Biochemist: The target is a putative oxidoreductase: MENVKDKVVLITGATSGIGEATARCLAANGAKVVLSGRREDRLLQLAKELQDQAIYLKSDVTKVEDMLALVKLAKEKWGKIDVLFANAGIMPAGKMAEGDHKGWMNMIDINIKGVLNAMYAVIPEFYAQNSGHVIVTSSRAGTTLVPGNAIYCGTKHFVKVMLQSFNSETNQDGKQIRTTTIYPGAIKTELLNTVAENEHKKAVEGFYEQFGLEPEVIANAVLYAISQPDGVDVSDLVIRPTFEG

The starting minibinder is: MFSYYYDPDDDPDDALVRALFFDMEEYFYGRYGGNEAKIDPFLGNFSVELVELMAKALEDFKAEHDEANAGVSFSNLQNVIDALRRFLRKQQ

The two are predicted to dock like this:
């Protein structure tokens, strides 16, 4: 895929789901990937698989120092950073009246502050280079409202609006920085791989076999957005099972 | 993204059944507004046997938990169960 080879791509949430699939997809197309995540054993396994196409650091998106360290590592290894894929996120659901204060704060810390910390780390590099690409994982919840998901919906709306405003600033500043918001629909849960066979698993597995997308479908969308010429924004990508439509 | 209820200390079976419930709730009431004319064709994409398994999984979950600790609204859970059972009765 043109315009992907030798791009240096920082991926947050790299050890599961969309992040892992995207790391594999980009590396297979000649990109260099910088893997961020909290599960070091999973990072090591993925980095071994991708060999000289990957470096990694056990890191927490809620700690800005960890994001700065990842950018430093990328510059030391490959001399630059071209793309941020800010993908880490969580969704502990519950009605507001149930008062899951810890879950609310965790969603804000990861889904909002985690994106901002990663952007803080890369924006000075992108401005100095006069080149870069910020890609953020929002959700269908970033455009809809569902009872029981108030905080999650809010965090996914936040990143959508924030990135649009940032794009306006880079244009006003005359900077060649691309921005992309991805809105995934239902993606097959990795939990299916951790549960022993029983009737409950059969029900859930059967639903997701028909309903959910493989994470590789989203990885291909990220690949597509990066592969476009540097003067082309793929600004918004909504990708969902046809059932959702 | 369907990684909600990701808690390493959670019972994995319960986490799966919650995920099923929340996705159905999103479709039935979020997207379809409770409209049977939209819900029933969606359910028609699954075998009758699979819809039965889904209804049973949600019913078992409700029977096995106290609402205070289930992580879901029991009235919303019952609405989804009722929609599945209504659909199944039409298939008889």
């Amino acid at each position: 895929m043109e315009n992907v080879k030798d791009k240096v791509v920082l991926i947050t949430g790299a050890t599961s789901g969309i992040g892992e699939a995207t790391a594999r997809c980009l590396a297979a197309n000649g990109a260099k990937v910088v893997l961020s995540g909290r599960r070091e054993d999973r990072l090591l396994q993925l980095a071994k698989e991708l060999q000289d196409q990957a470096i990694y650091l056990k890191s927490d998106v809620t700690k800005v120092e960890d994001m700065l360290a990842l950018v430093k590592l990328a510059k030391e290894k490959w001399g630059k950073i071209d793309v941020l894929f800010a993908n880490a996120g969580i969704m502990p659901a519950g009605k507001m009246a149930e008062g899951d204060h810890k879950g609310w704060m965790n969603m804000i810390d990861i889904n909002i502050k985690g994106v901002l910390n990663a952007m803080y780390a890369v924006i000075p590099e992108f401005y100095a280079q006069n080149s870069g690409h910020v890609i953020v994982t929002s959700s269908r919840a970033g455009t809809t409202l569902v009872p029981g998901n108030a905080i999650y919906c809010g965090t996914k709306h936040f990143v959508k609006v924030m990135l649009q405003s940032f794009n306006s600033e880079t244009n006003q500043d005359g900077k060649q920085i691309r921005t992309t918001t991805i809105y995934p629909g239902a993606i097959k849960t990795e939990l299916l791989n951790t549960v022993a066979e029983n009737e409950h698993k059969k029900a859930v597995e059967g639903f997701y076999e028909q309903f959910g997308l493989e994470p590789e479908v989203i990885a291909n969308a990220v690949l597509y957005a990066i592969s476009q010429p540097d003067g082309v924004d793929v600004s918004d990508l909504v990708i969902r099972p046809t059932f959702e439509g | 993204m369907f990684s909600y209820y990701y808690d390493p200390d959670d019972d994995p079976d319960d986490a799966l059944v919650r995920a099923l419930f929340f996705d159905m709730e999103e479709y039935f009431y979020g997207r379809y507004g409770g409209n049977e004319a939209k819900i029933d064709p969606f359910l028609g994409n699954f075998s009758v046997e699979l819809v039965e398994l889904m209804a049973k999984a949600l019913e078992d979950f409700k029977a096995e938990h106290d609402e205070a600790n289930a992580g879901v609204s029991f009235s919303n859970l019952q609405n989804v169960i009722d929609a599945l059972r209504r659909f199944l009765r039409k298939q008889q």

Where do they meet?

Structural biologist: The binder's first three helices gather around a target helix bearing His200, Val204, Phe207, Tyr208 and Phe211, and reach a loop carrying Arg240 and Glu244. All structures and outcomes here are computed rather than measured, so real binding may differ.

Biochemist: Asp23 in binder helix 1 touches target Phe207 and Phe211 and hydrogen-bonds to Tyr208; Leu50 in helix 3 meets target Ala203 and Gly206. Does D23T with L50F undermine what the starting sequence does well?

Structural biologist: Yes, predicted binding suffers. This mutant cannot be placed reliably on the target, so contacts cannot explain why.

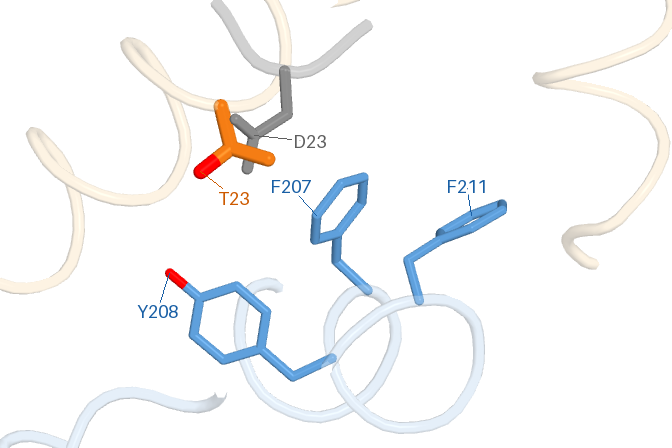
D23T beside target Phe207, Tyr208 and Phe211, with the old side chain gray, the new one orange and target residues blue. Only one of the repeated predictions is pictured each time, with dashes for its possible hydrogen bonds; the text counts only contacts that most of the models share.

Biochemist: Tyr27 in helix 1 touches target Phe211 and hydrogen-bonds to Glu244; Pro41 in helix 2 has no stable partner. Would the Y27E, P41R mutant bind weaker or stronger?

Structural biologist: Stronger, the prediction suggests. Glu27 stays against target Phe211 and forms a salt bridge with Arg240, while Arg41 pairs with target Glu244. Complementary charges probably help, though neither mutation is isolated. This becomes the parent sequence.

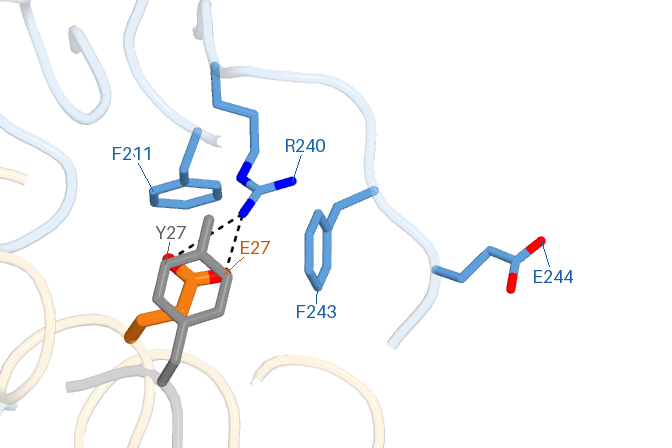
Y27E beside target Phe211, Arg240, Phe243 and Glu244.

Biochemist: Arg31 in helix 1 lies against the like-charged target Arg240; Phe42 in helix 2 touches target Phe207, Phe211 and Phe243. If the parent sequence acquires R31D and F42Y, which way does binding move?

Structural biologist: Downward, in the model. Asp31 pairs with target Arg140, and Tyr42 keeps all three aromatic neighbours. Burying a hydroxyl among them may be costly, but either mutation could be responsible.

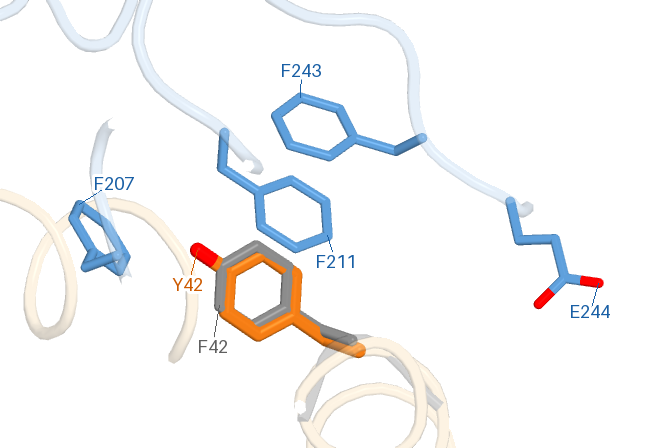
F42Y beside target Phe207, Phe211, Phe243 and Glu244.

Biochemist: In helix 1, Leu20 rests on target Val204 and Phe207, and Phe22 on target Met91 and Pro92. Is the L20V, F22I mutant predicted to bind more strongly?

Structural biologist: No, it appears weaker. Val20 adds target Tyr208, while Ile22 loses target Pro92. Both new residues are beta-branched, which may strain the helix.

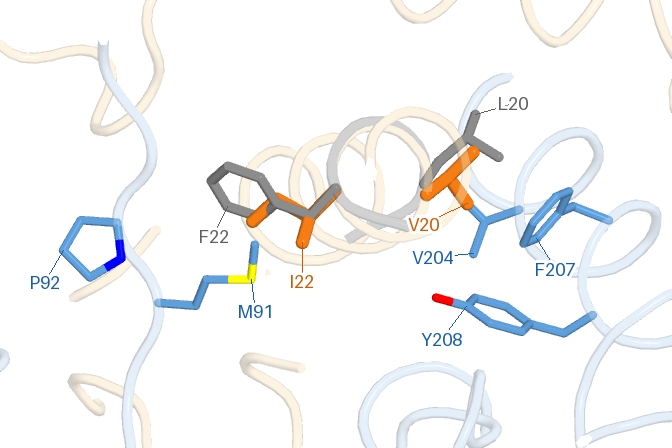
L20V and F22I beside target Met91, Pro92, Val204, Phe207 and Tyr208.

Biochemist: Ala15 in helix 1 grazes target Leu191, and Arg31 adjoins target Arg240. Does A15R with R31G undermine the parent sequence?

Structural biologist: Yes, weaker binding is expected. Arg15 reaches target Leu191, and the Gly31 backbone hydrogen-bonds to target Thr144 and Leu145. Those gains don't explain the decline; glycine may destabilize the helix.

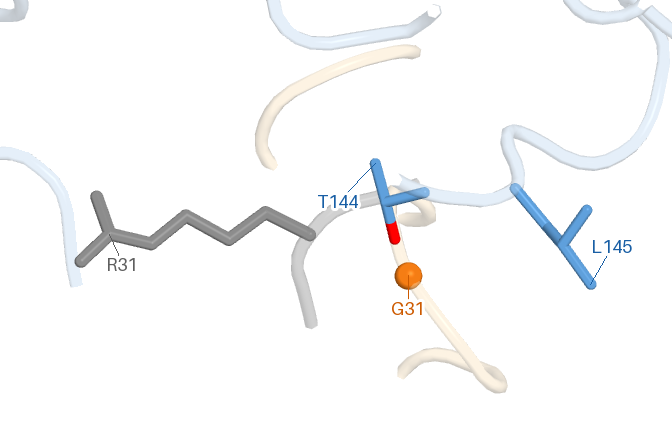
R31G beside target Thr144 and Leu145, with the old binder laid onto the new pose.

Biochemist: Tyr5, in a binder loop, touches target Arg38, Gly89 and Ile90; Tyr32 in helix 1 brushes target Gly245. Would Y5T with Y32S bind weaker or stronger?

Structural biologist: Weaker, by prediction. Thr5 only skims target Gly89 and Ile90, and Ser32 has no lasting contact. The smaller side chains probably lack reach.

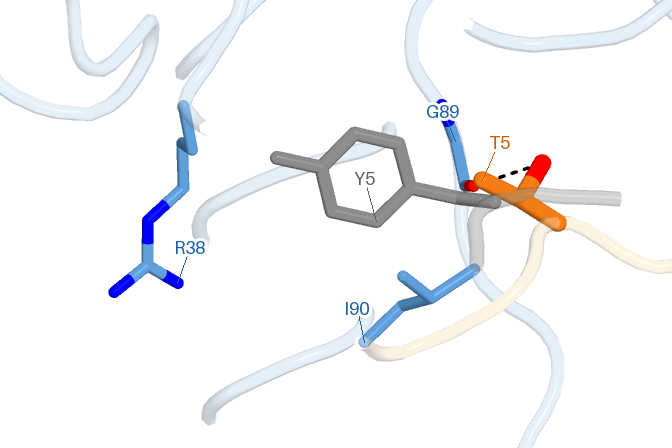
Y5T beside target Arg38, Gly89 and Ile90.

Biochemist: Binder Arg41 pairs with target Glu244 and touches Gly245; Ser75 in helix 4 hydrogen-bonds to target Glu98. Where would R41Y with S75K move binding?

Structural biologist: Sharply downward, in the model. Neither new residue holds onto the target, and binder Glu27 now sits near the like-charged target Glu244. Trading a salt bridge for repulsion plausibly contributes, as may the lost hydrogen bond.

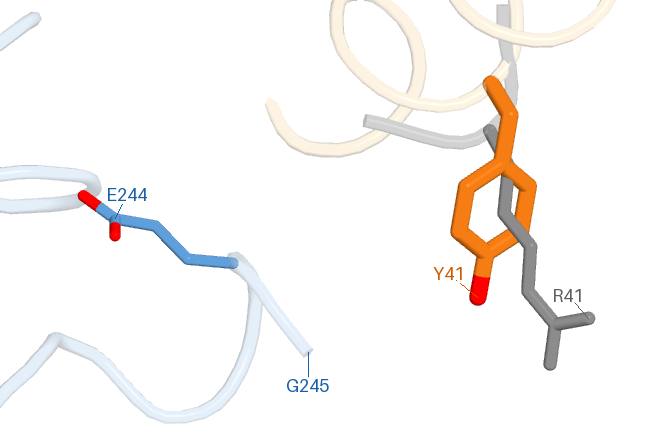
R41Y beside target Glu244 and Gly245.

Biochemist: Phe46, in a binder loop, lies against target Phe207 and Gln210. Is F46L predicted to bind more strongly?

Structural biologist: No, it appears weaker. Leucine retains target Gln210 but loses Phe207, suggesting that the larger ring helps complete the aromatic cluster.

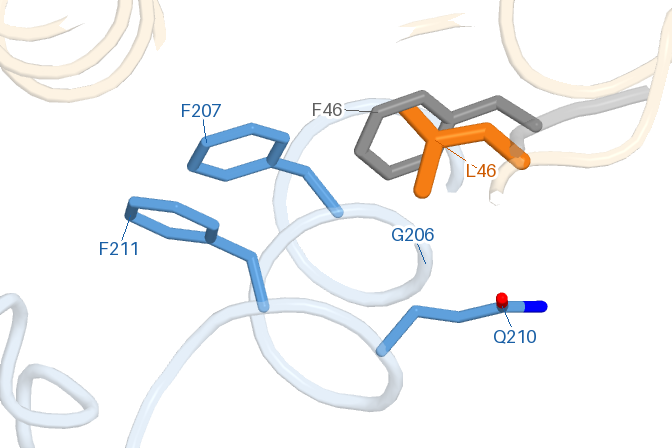
F46L beside target Gly206, Phe207, Gln210 and Phe211.

Biochemist: Binder Tyr5 spans target Arg38, Gly89 and Ile90; Ser73, in another loop, touches target Gly94 and hydrogen-bonds to Glu98. Does Y5F with S73D undermine the parent sequence?

Structural biologist: Yes, computed binding weakens. Phe5 keeps only target Ile90, and Asp73 shifts to target Lys95. The missing tyrosine hydroxyl could matter, as could placing an acid near target Glu98.

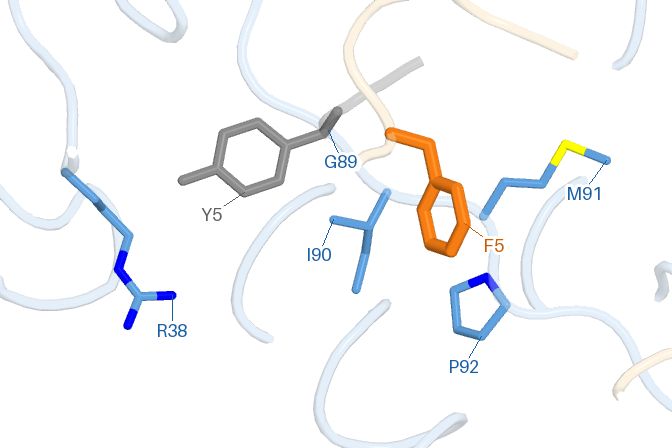
Y5F beside target Arg38, Gly89, Ile90, Met91 and Pro92.

Biochemist: Binder Asp23 now nestles against target Ala186, Phe207 and Tyr208, hydrogen-bonding to the last. Would D23F bind weaker or stronger?

Structural biologist: Far weaker, the model suggests, and no dependable arrangement emerges. A bulky ring probably crowds this spot, and it cannot supply the hydrogen bond.

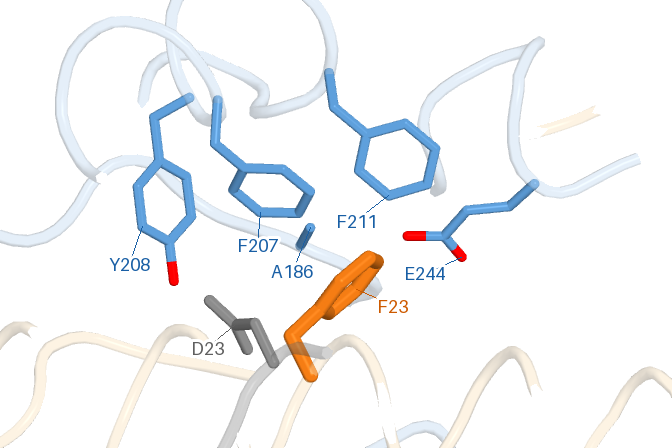
D23F beside target Ala186, Phe207, Tyr208, Phe211 and Glu244.

Biochemist: Glu26 in helix 1 touches target Arg140 and Val146. If the parent sequence acquires E26Q, which way does binding go?

Structural biologist: Downward, by prediction. Gln26 keeps target Val146 but loses Arg140. It seems to surrender a charge attraction without adding packing in return.

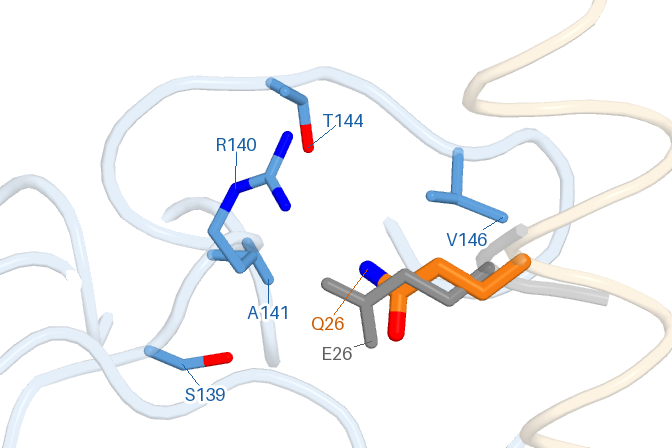
E26Q beside target Ser139, Arg140, Ala141, Thr144 and Val146.

Biochemist: Binder Glu27 touches target Phe211 and pairs with Arg240; Lys38 in helix 2 meets target Gly245. Is E27L with K38H predicted to bind more strongly?

Structural biologist: No, it appears comparable, so the parent sequence stays. Leu27 lies against target Phe211 and Glu244, while His38 has no regular partner. New hydrogen bonds from binder Arg31 and Tyr32 to the target backbone may offset the lost salt bridge.

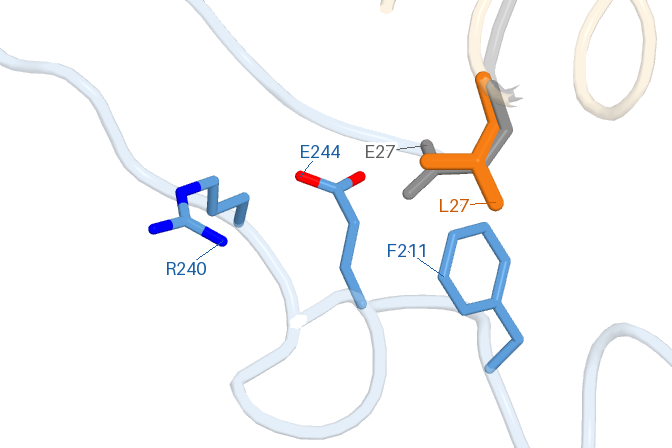
E27L beside target Phe211, Arg240 and Glu244.

Biochemist: Binder Ala15 just reaches target Leu191, and Glu67, in a loop, sits near target Glu98. Does A15V with E67D undermine the parent sequence?

Structural biologist: No, it is predicted to build on it, and both mutations carry forward. Val15 settles against target Leu191, while Asp67 remains near the like-charged target Glu98. Better hydrophobic packing is plausible, but the two effects aren't separated.

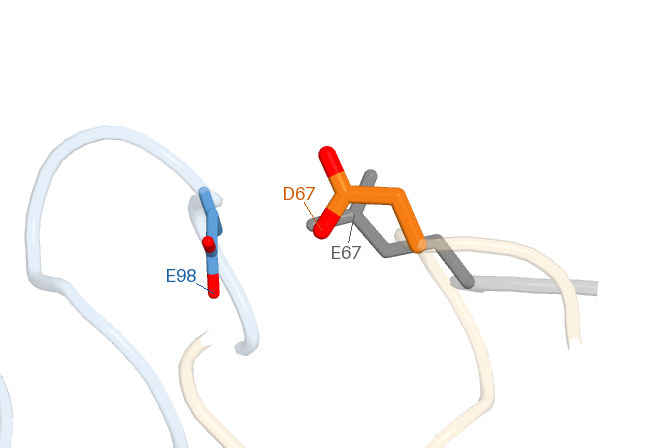
E67D beside target Glu98.

Biochemist: Asp13 in helix 1 hydrogen-bonds to target Asn198. Would D13V bind weaker or stronger than the new parent sequence?

Structural biologist: Probably neither; the predictions are roughly equal, and it isn't kept. Val13 exchanges the hydrogen bond for contact with target His200, apparently an even trade.

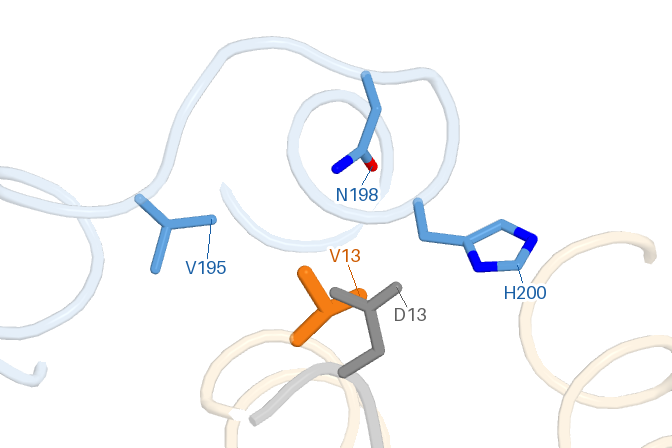
D13V beside target Val195, Asn198 and His200.

Biochemist: Binder Glu26 now touches target Arg140 and hydrogen-bonds to the Ala141 backbone. Where would E26W move binding?

Structural biologist: Probably nowhere; modelled binding stays flat, and Glu26 remains. Tryptophan spreads across target Met91, Ala141, Thr144, Leu145, Val146, Asn149 and Cys153. That broad packing seems only to repay the lost polar interactions.

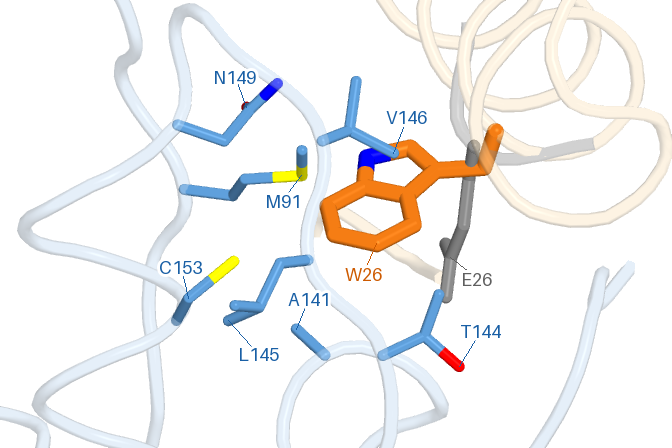
E26W beside target Met91, Ala141, Thr144, Leu145, Val146, Asn149 and Cys153.

Biochemist: Binder Asp13 still has its hydrogen bond to target Asn198. Is D13L predicted to bind more strongly?

Structural biologist: Yes, it appears stronger and is kept. Leu13 contacts target Val195, His200 and Lys201, probably covering surface that the shorter valine misses. Elsewhere, binder Glu26 gains a salt bridge with target Arg140.

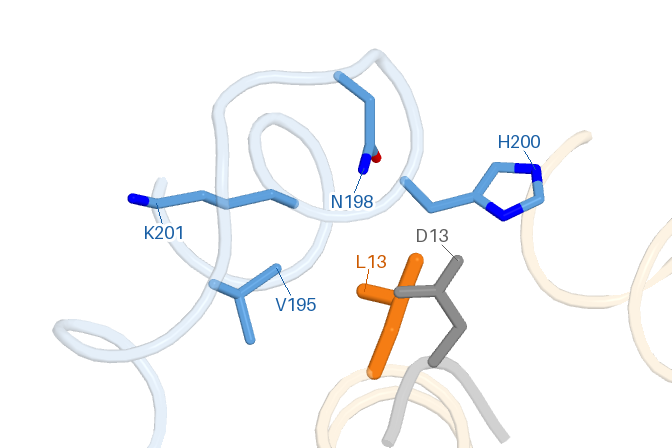
D13L beside target Val195, Asn198, His200 and Lys201.

Biochemist: Which sequence comes out best overall?

Structural biologist: The one carrying D13L, A15V, Y27E, P41R and E67D. It is predicted to bind far better than the start, with a confidently modelled interface: MFSYYYDPDDDPLDVLVRALFFDMEEEFYGRYGGNEAKIDRFLGNFSVELVELMAKALEDFKAEHDDANAGVSFSNLQNVIDALRRFLRKQQ

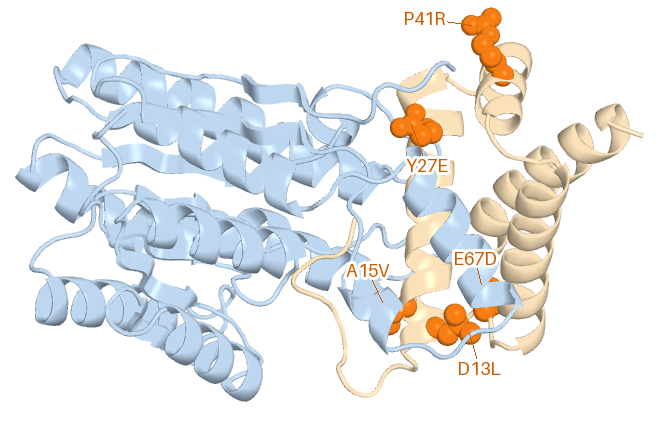
The final complex, with the target pale blue, the binder pale orange and side chains that differ from the start as orange spheres.

Biochemist: So what does this target want from a binder?

Structural biologist: The predictions favor hydrophobic packing around target Phe207, supplied by binder Leu20, Phe42 and Phe46, with Asp23 hydrogen-bonding to target Tyr208. Early in helix 1, they favor leucine at 13 and possibly valine at 15. Near target Glu244, they favor a positive partner, binder Arg41. Binder position 26 accepts glutamate or tryptophan, and position 27 takes glutamate or, alongside K38H, leucine.

They disfavor phenylalanine at binder position 23 especially, and also glutamine at 26 and leucine at 46. Paired mutations add less certain warnings against replacing binder Tyr5, Arg31 or Arg41, or putting beta-branched residues at 20, 22 and 23.